Q: What are the target and the starting binder?

A: The target is a poly-gamma-glutamate biosynthesis protein from Eubacteriales, possibly just one domain of it: MNEELRKIILEDKEYYYGKGLKRVYRIITHNPLYQRGRYIIVARKAGYYSLNSDSIIHKLLCFHYTRKKNILGEKLGIELGPSVFGRRIKIYHNNIVVNGGAIIGDDCELYGDNCIGNKGSSSASLEAPILGNGVSLGVGAKVIGKIKIADNVKVSSCSLVNKNIDEKGSLYGGVPAKLIKNCNR

The binder is a nanobody, numbered sequentially along its chain: QVQLQESGGGLVQAGGSLRLSCAASGRTSSLKTVGWFRQAPGKEREFVAAVLIEYDETYYADSVKGRFTISRDNAKNTVFLQMNSLKPEDTAVYYCAGSNGNGFGESSYYYKYWGKGTQVTVSS

Structure prediction before any mutation:
């Protein structure tokens, strides 16, 4: 397994699994944060072996992790497509659907009940959103279509983003989403 | 299945420019992302720039943003890295990398195909 992927998975384990007795407690109690961490790690492995399936062993691993991803995803209501998503993704709550053609940068936060998908009128890869680094989607926020969201944009709860957001760090909200606040760092 | 070959490296004075090329051959129709990485002696390989072929979207590491430009020539299956305002800190072996997927391209594990690298040396 690739060394960089191992480091990325370690970051996920530190956040989702915790350490020592906390980890044991999360395992025994079937903790939702732990279960989302399991899903994220399996999804990363499934994506990796999907892109690196030249050998029979790698094809079997691709099948194994894809199956495991689907089983866990059904239980959590989480569907991350076969696309590669960035480091340190934070999924705070369940019910997430991400189209396989979508791109999600590093340090993104999904608060739950999110959809990142195409319009359903053409191939998924040409009509799926691109999210920059550090993008935050509030509970129930949806991002739909061939659009790009700049780094560090925050999308308010229950909002629909269907147009590009070019200004880094801005706050958008509503249906359809409109600028609420420019970068206020 | 896809072979990548870098060219254009060399020695240049600080403030100067170089243009790297990455020629792709083989089953290039499956190639969806092309990126540039670099590795300085004693350091880990780091992301430089990438282009998503289907989206025609480009991404740059913060350390090179504004100085480097990635572009492509579809007719020749060639991707370029124009490096301007070079600094001694840019000295590294530069690698071209390719992926069959459209995902975010900063992580090296994402890339299946790798060139052998080309040396870029920036003297002070």
């Amino acid at each position: 397994m690739n060394e960089e992927l191992r480091k990325i998975i370690l970051e996920d384990k530190e956040y989702y699994y915790g350490k020592g007795l906390k980890r044991v407690y999360r395992i025994i109690t079937h903790n939702p944060l732990y279960q989302r961490g399991r899903y994220i790690i399996v999804a990363r492995k499934a994506g990796y072996y999907s892109l690196n399936s030249d050998s029979i062993i790698h094809k079997l691993l691709c099948f194994h992790y894809t199956r495991k991803k689907n089983i866990l995803g059904e239980k959590l209501g989480i569907e991350l497509g076969p696309s590669v998503f960035g480091r340190r993704i934070k999924i705070y709550h369940n019910n997430i659907v991400v189209n396989g053609g979508a791109i999600i940068g590093d340090d993104c936060e999904l608060y739950g009940d999110n959809c990142i998908g195409n319009k359903g009128s053409s191939s998924a890869s040409l009509e799926a959103p691109i999210l920059g680094n550090g993008v935050s989607l509030g509970v129930g926020a949806k991002v739909i279509g061939k659009i790009k969201i700049a780094d560090n944009v925050k999308v308010s709860s229950c909002s629909l983003v269907n147009k590009n957001i070019d200004e880094k760090g801005s706050l958008y909200g509503g249906v359809p989403a409109k600028l609420i606040k420019n970068c206020n760092r | 299945q896809v072979q990548l070959q870098e060219s254009g490296g060399g020695l240049v004075q600080a403030g100067g420019s170089l243009r790297l090329s990455c020629a792709a051959s083989g089953r290039t129709s499956s190639l969806k992302t092309v990126g540039w990485f670099r590795q300085a002696p004693g350091k880990e390989r780091e992301f430089v720039a990438a282009v998503l072929i289907e989206y025609d979207e480009t991404y740059y590491a913060d350390s090179v943003k504004g100085r480097f430009t990635i572009s492509r020539d579809n007719a020749k299956n060639t991707v370029f890295l124009q490096m301007n305002s070079l600094k001694p800190e840019d000295t590294a072996v530069y690698y071209c990398a390719g992926s069959n997927g459209n995902g975010f391209g900063e992580s090296s594990y994402y890339y299946k195909y790798w060139g052998k690298g080309t040396q870029v040396t920036v003297s002070s």

Q: Where does it sit?

A: Its CDR3 lies against target helix residues including E4, L5 and Y48, and loop residues such as V84 and I103. Its CDR2 meets the target's L126, I130 and K148. Every structure and outcome here is computed, and none is measured.

Q: The first candidate is Y55R, in CDR2. The tyrosine hydrogen-bonds to the backbone of target G101, S125 and A128 and rests on S125 and I130. Does this improve or worsen binding?

A: It is predicted to improve it, making this the current lead. Arginine keeps the A128 bond and lies along target L126 and I130, while binder Y59 also reaches I130. A long stem with a polar tip probably suits this mix of hydrophobic side chains and exposed backbone.

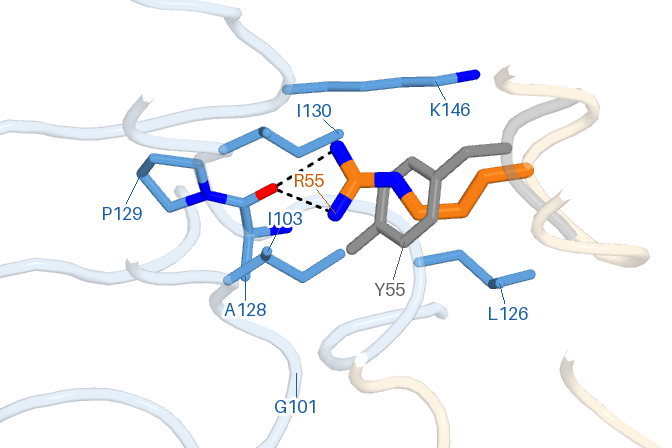
Y55R near target L126, A128 and I130, with the old side chain gray, the new one orange and target residues blue. Only one of the repeated predictions is pictured each time, with dashes for its possible hydrogen bonds; some don't hold up in repeat predictions, and the text doesn't count them.

Q: In CDR3, F104 leans on target I103. What is the net effect of F104Y?

A: No net effect is predicted, so the lead stays. Tyrosine adds contact with target V84 and G105, but its hydroxyl finds no hydrogen-bond partner.

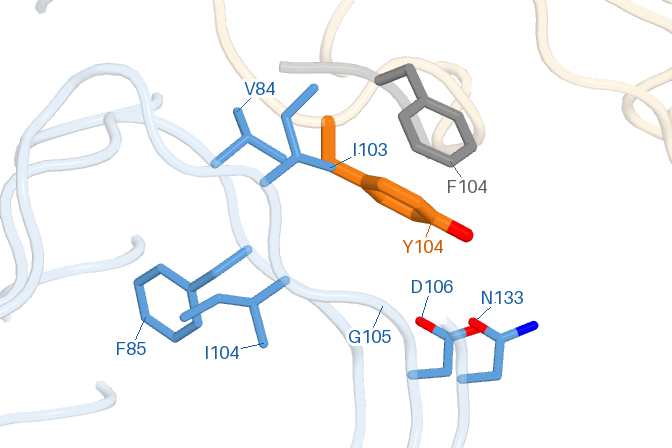
F104Y beside target V84, I103 and G105.

Q: S107 in CDR3 touches and hydrogen-bonds to target E4. Does S107F raise, lower or preserve binding?

A: It raises predicted binding greatly and joins Y55R in the lead. The ring settles against target I8, V84, G86 and R87, while binder Y109 shifts from I8 to E4. Burying that partly hydrophobic patch likely outweighs the lost hydrogen bond.

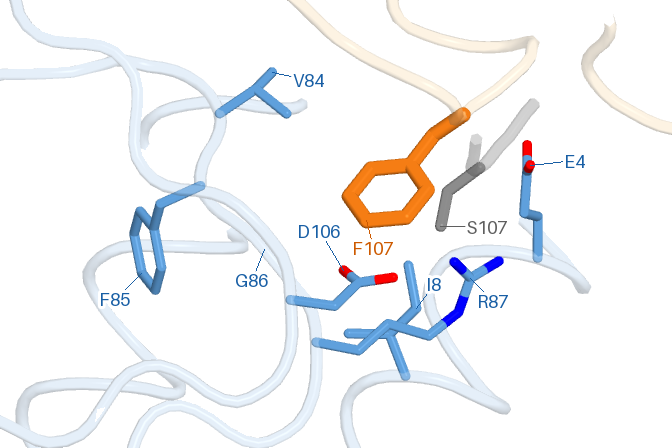
S107F among target I8, V84, G86 and R87.

Q: R55 holds target L126, A128 and I130, and S108 in CDR3 bonds to target E4 through both backbone and side chain. Is R55G+S108T better or worse?

A: Far worse, by prediction. Threonine keeps both bonds, but glycine only grazes L126, and binder L52 leaves target I103. The missing arginine is the likelier cause, though the pair doesn't isolate it.

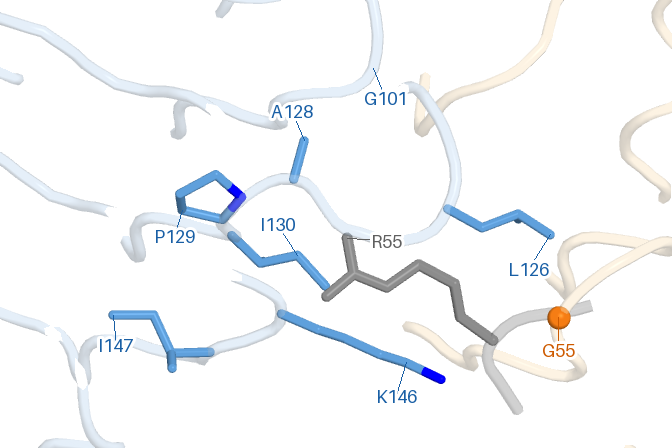
R55G near target L126, A128 and I130.

Q: With F107 in place, F104 still rests on target I103. What does F104Y do now?

A: Predicted binding is again about level, and the lead is unchanged. Tyrosine spreads over target V84 to G86 and I103 to G105 and hydrogen-bonds to D106. The contacts don't explain why this brings no gain.

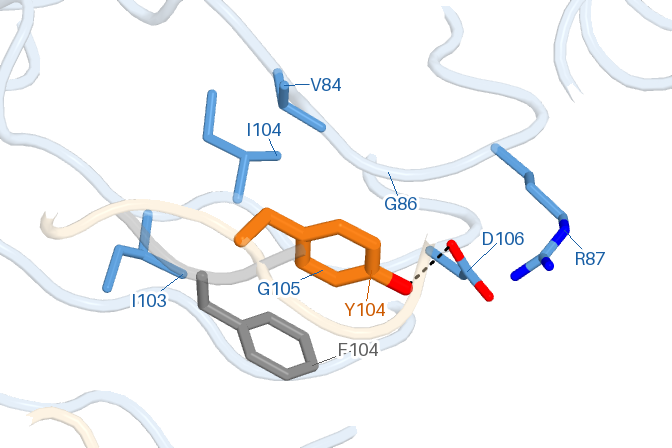
F104Y near target V84, G86, I103 and D106.

Q: Y109 in CDR3 nestles against target N2, E4, L5 and Y48, with a backbone hydrogen bond to E4. Does Y109F raise, lower or preserve binding?

A: It lowers it sharply in the prediction. Phenylalanine keeps those neighbors and adds target I8, but the backbone bond disappears. The hydroxyl may help seat the ring, although it has no evident partner, so the size of the loss is hard to explain.

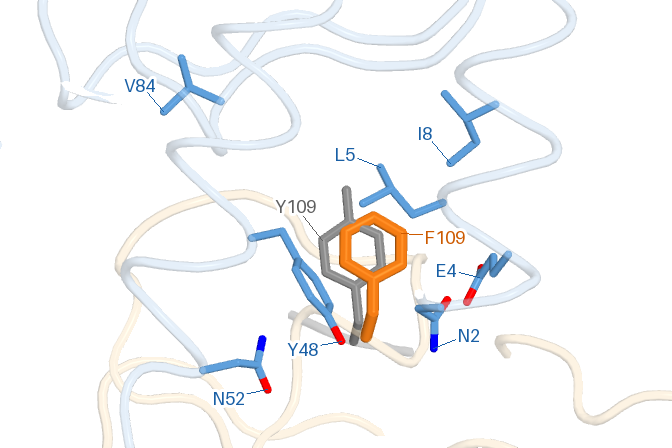
Y109F among target N2, E4, L5, I8 and Y48.

Q: G103 in CDR3 only brushes target I103. Does G103V help or hurt?

A: It is expected to hurt. Valine meets target S83 and new backbone bonds form nearby, but binder F107 and Y110 lose target V84, and binder Y59 loses target I130. A branched side chain may push the loop out of position.

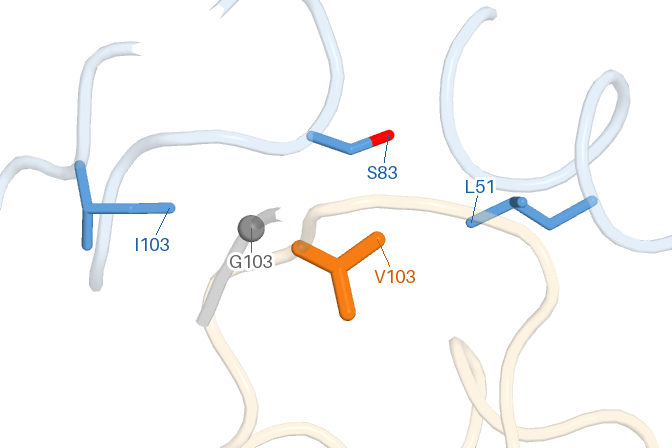
G103V near target L51, S83 and I103.

Q: G105 in CDR3 has no steady partner, while Y109 sits against the target's E4, L5 and Y48. What is the net effect of G105S+Y109T?

A: A large predicted loss, with no reliable binding pose from which to read contacts. Removing the aromatic ring is a plausible cause, but the serine may contribute.

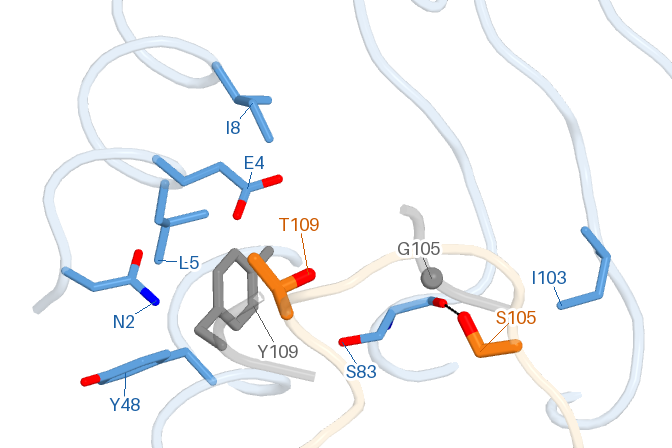
G105S+Y109T with target E4, L5, Y48, S83 and I103.

Q: G103 skims target I103, and E106 in CDR3 sits near the like-charged target D106. How does G103V+E106L affect binding?

A: It lowers predicted binding steeply. The charge clash goes, but neither new side chain makes much contact, binder F107 and Y110 lose target V84, and binder L52 loses target I103. Since G103V alone costs less, leucine seems to add to the damage.

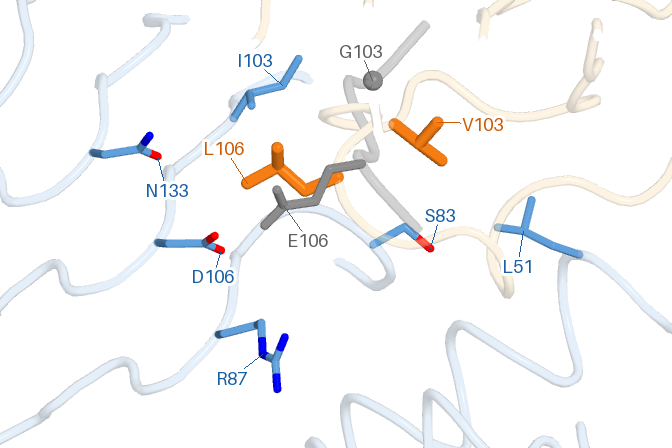
G103V+E106L near target L51, S83 and D106.

Q: E57 in CDR2 touches target I130 and forms a salt bridge with target K148. Does E57A improve or worsen binding?

A: Neither; it looks neutral in the prediction, and the lead keeps E57. Alanine loses the bridge and hardly reaches I130. Perhaps water competes for these charges, leaving the pair worth little.

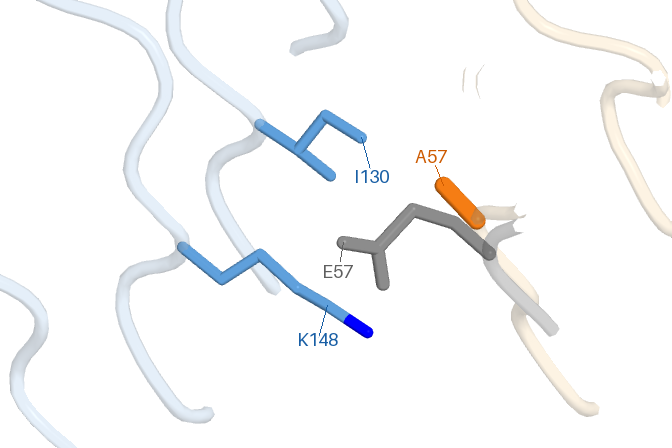
E57A beside target I130 and K148.

Q: F104 lies on target I103, and S108 bonds twice to target E4. What comes of F104W+S108D?

A: A large net loss in modelled binding. Tryptophan reaches target G86, G105 and D106. Aspartate bonds to target N2 but puts a negative charge beside E4, and binder Y109 loses its hold on E4. Repulsion is a reasonable suspect, though tryptophan could share the blame.

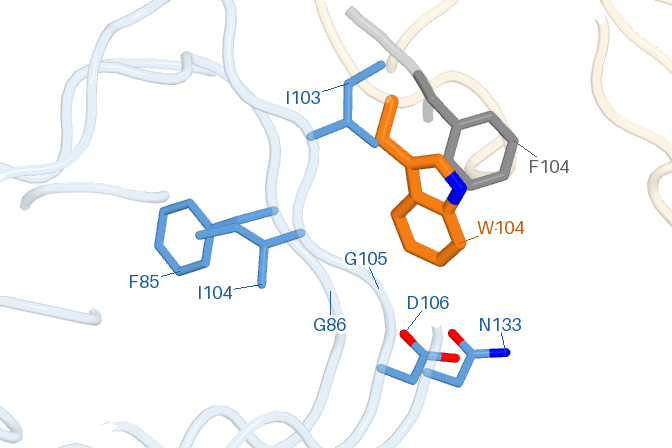
F104W near target G86, I103, G105 and D106.

Q: Y109 contacts target N2, E4, L5 and Y48. Does Y109Q raise, lower or preserve binding?

A: It is predicted to lower it greatly, and no dependable pose emerges. Glutamine is polar but has no ring, and phenylalanine has the ring without the hydroxyl, so this spot appears to need both features of tyrosine.

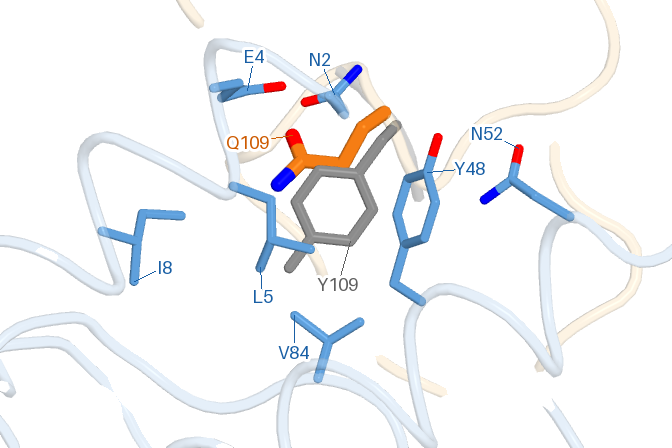
Y109Q laid onto the lead's pose, with target N2, E4, L5 and Y48.

Q: G105 makes no lasting target contact. Is G105F better or worse?

A: Neither, by prediction, so the lead stands. The ring just grazes target I103. Binder F104 gains a backbone bond to target S83, while other contacts with target V84 and I103 fall away, and these changes may cancel.

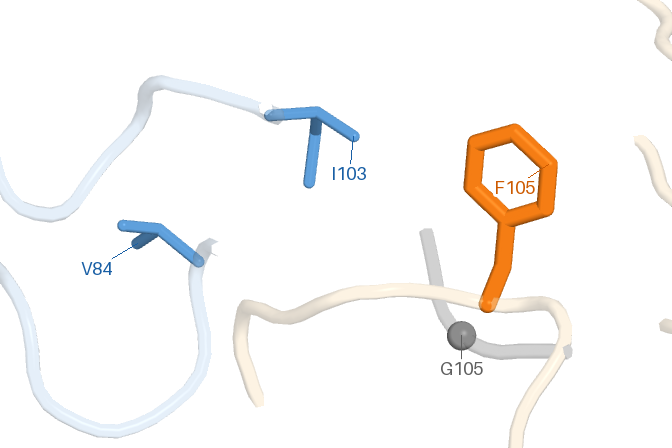
G105F near target V84 and I103.

Q: S108 grips target E4 with both backbone and hydroxyl. What is the net effect of S108G?

A: A net loss in predicted binding. Only the backbone bond remains, which suggests that the hydroxyl's bond to the carboxylate matters. Glycine may also loosen the loop.

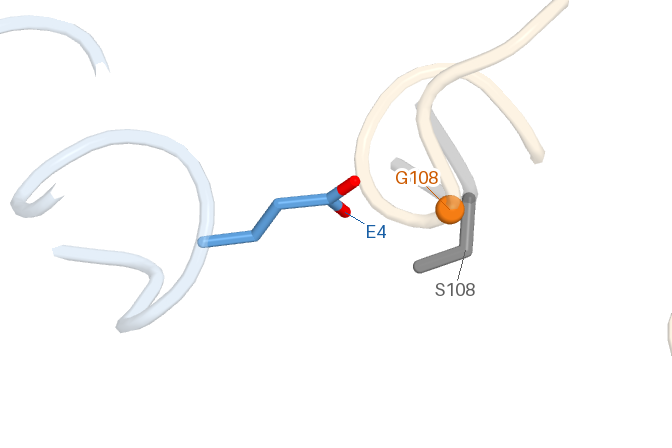
S108G beside target E4.

Q: R55 lies along target L126 and I130 and bonds to the backbone of A128. Does R55V raise, lower or preserve binding?

A: It lowers the predicted binding. Valine touches target K146 instead and gives up all three contacts. It is probably too short, and its side chain cannot form a hydrogen bond.

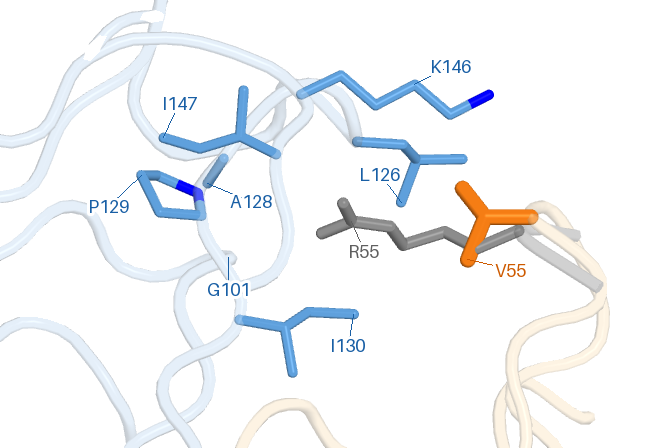
R55V near target L126, A128, I130 and K146.

Q: F104 rests on target I103, and E106 is close to the negative target D106. Does F104Y+E106G improve or worsen binding?

A: It is predicted to improve it, and becomes the current lead. Tyrosine covers target V84, F85 and G86, hydrogen-bonds to D106 and pairs backbone to backbone with S83. Glycine only brushes target E4. F104Y alone is neutral on the same lead, so E106G makes the difference, at least alongside tyrosine. It likely removes repulsion and frees the loop without leucine's bulk.

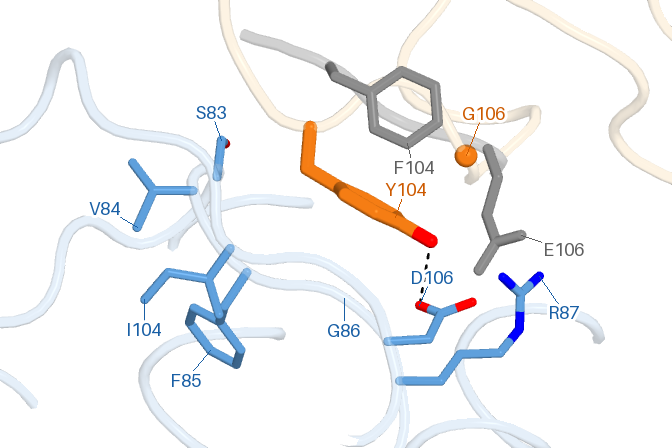
F104Y+E106G near target S83, V84, F85, G86 and D106.

Q: Which design is best overall?

A: The one carrying Y55R+F104Y+E106G+S107F, which is predicted to bind far better than the start, with a confidently modelled interface: QVQLQESGGGLVQAGGSLRLSCAASGRTSSLKTVGWFRQAPGKEREFVAAVLIERDETYYADSVKGRFTISRDNAKNTVFLQMNSLKPEDTAVYYCAGSNGNGYGGFSYYYKYWGKGTQVTVSS

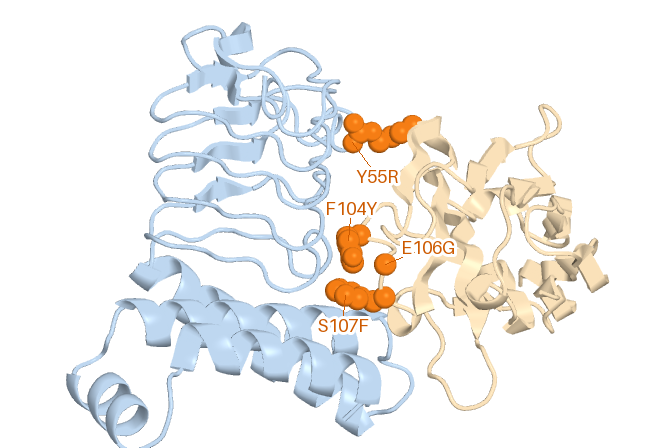
The final complex, with the target pale blue, the binder pale orange and side chains that differ from the start as orange spheres.

Q: What does this target want from a binder?

A: The predictions favor a CDR3 with phenylalanine at 107 against target I8, G86 and R87, serine at 108 bonding to target E4, and tyrosine at 109 against target L5 and Y48. They also favor glycine at 106 together with tyrosine at 104, which bonds to target D106. In CDR2, they favor arginine at 55, long enough to span target L126 and I130 and bond to the A128 backbone. Binder positions 57 and 105 look more tolerant.

They disfavor replacing binder Y109, even with phenylalanine, short side chains at 55, valine at 103 and losing the hydroxyl at 108. Less certainly, they argue against leucine at 106 and acidic side chains near the target's E4 or D106.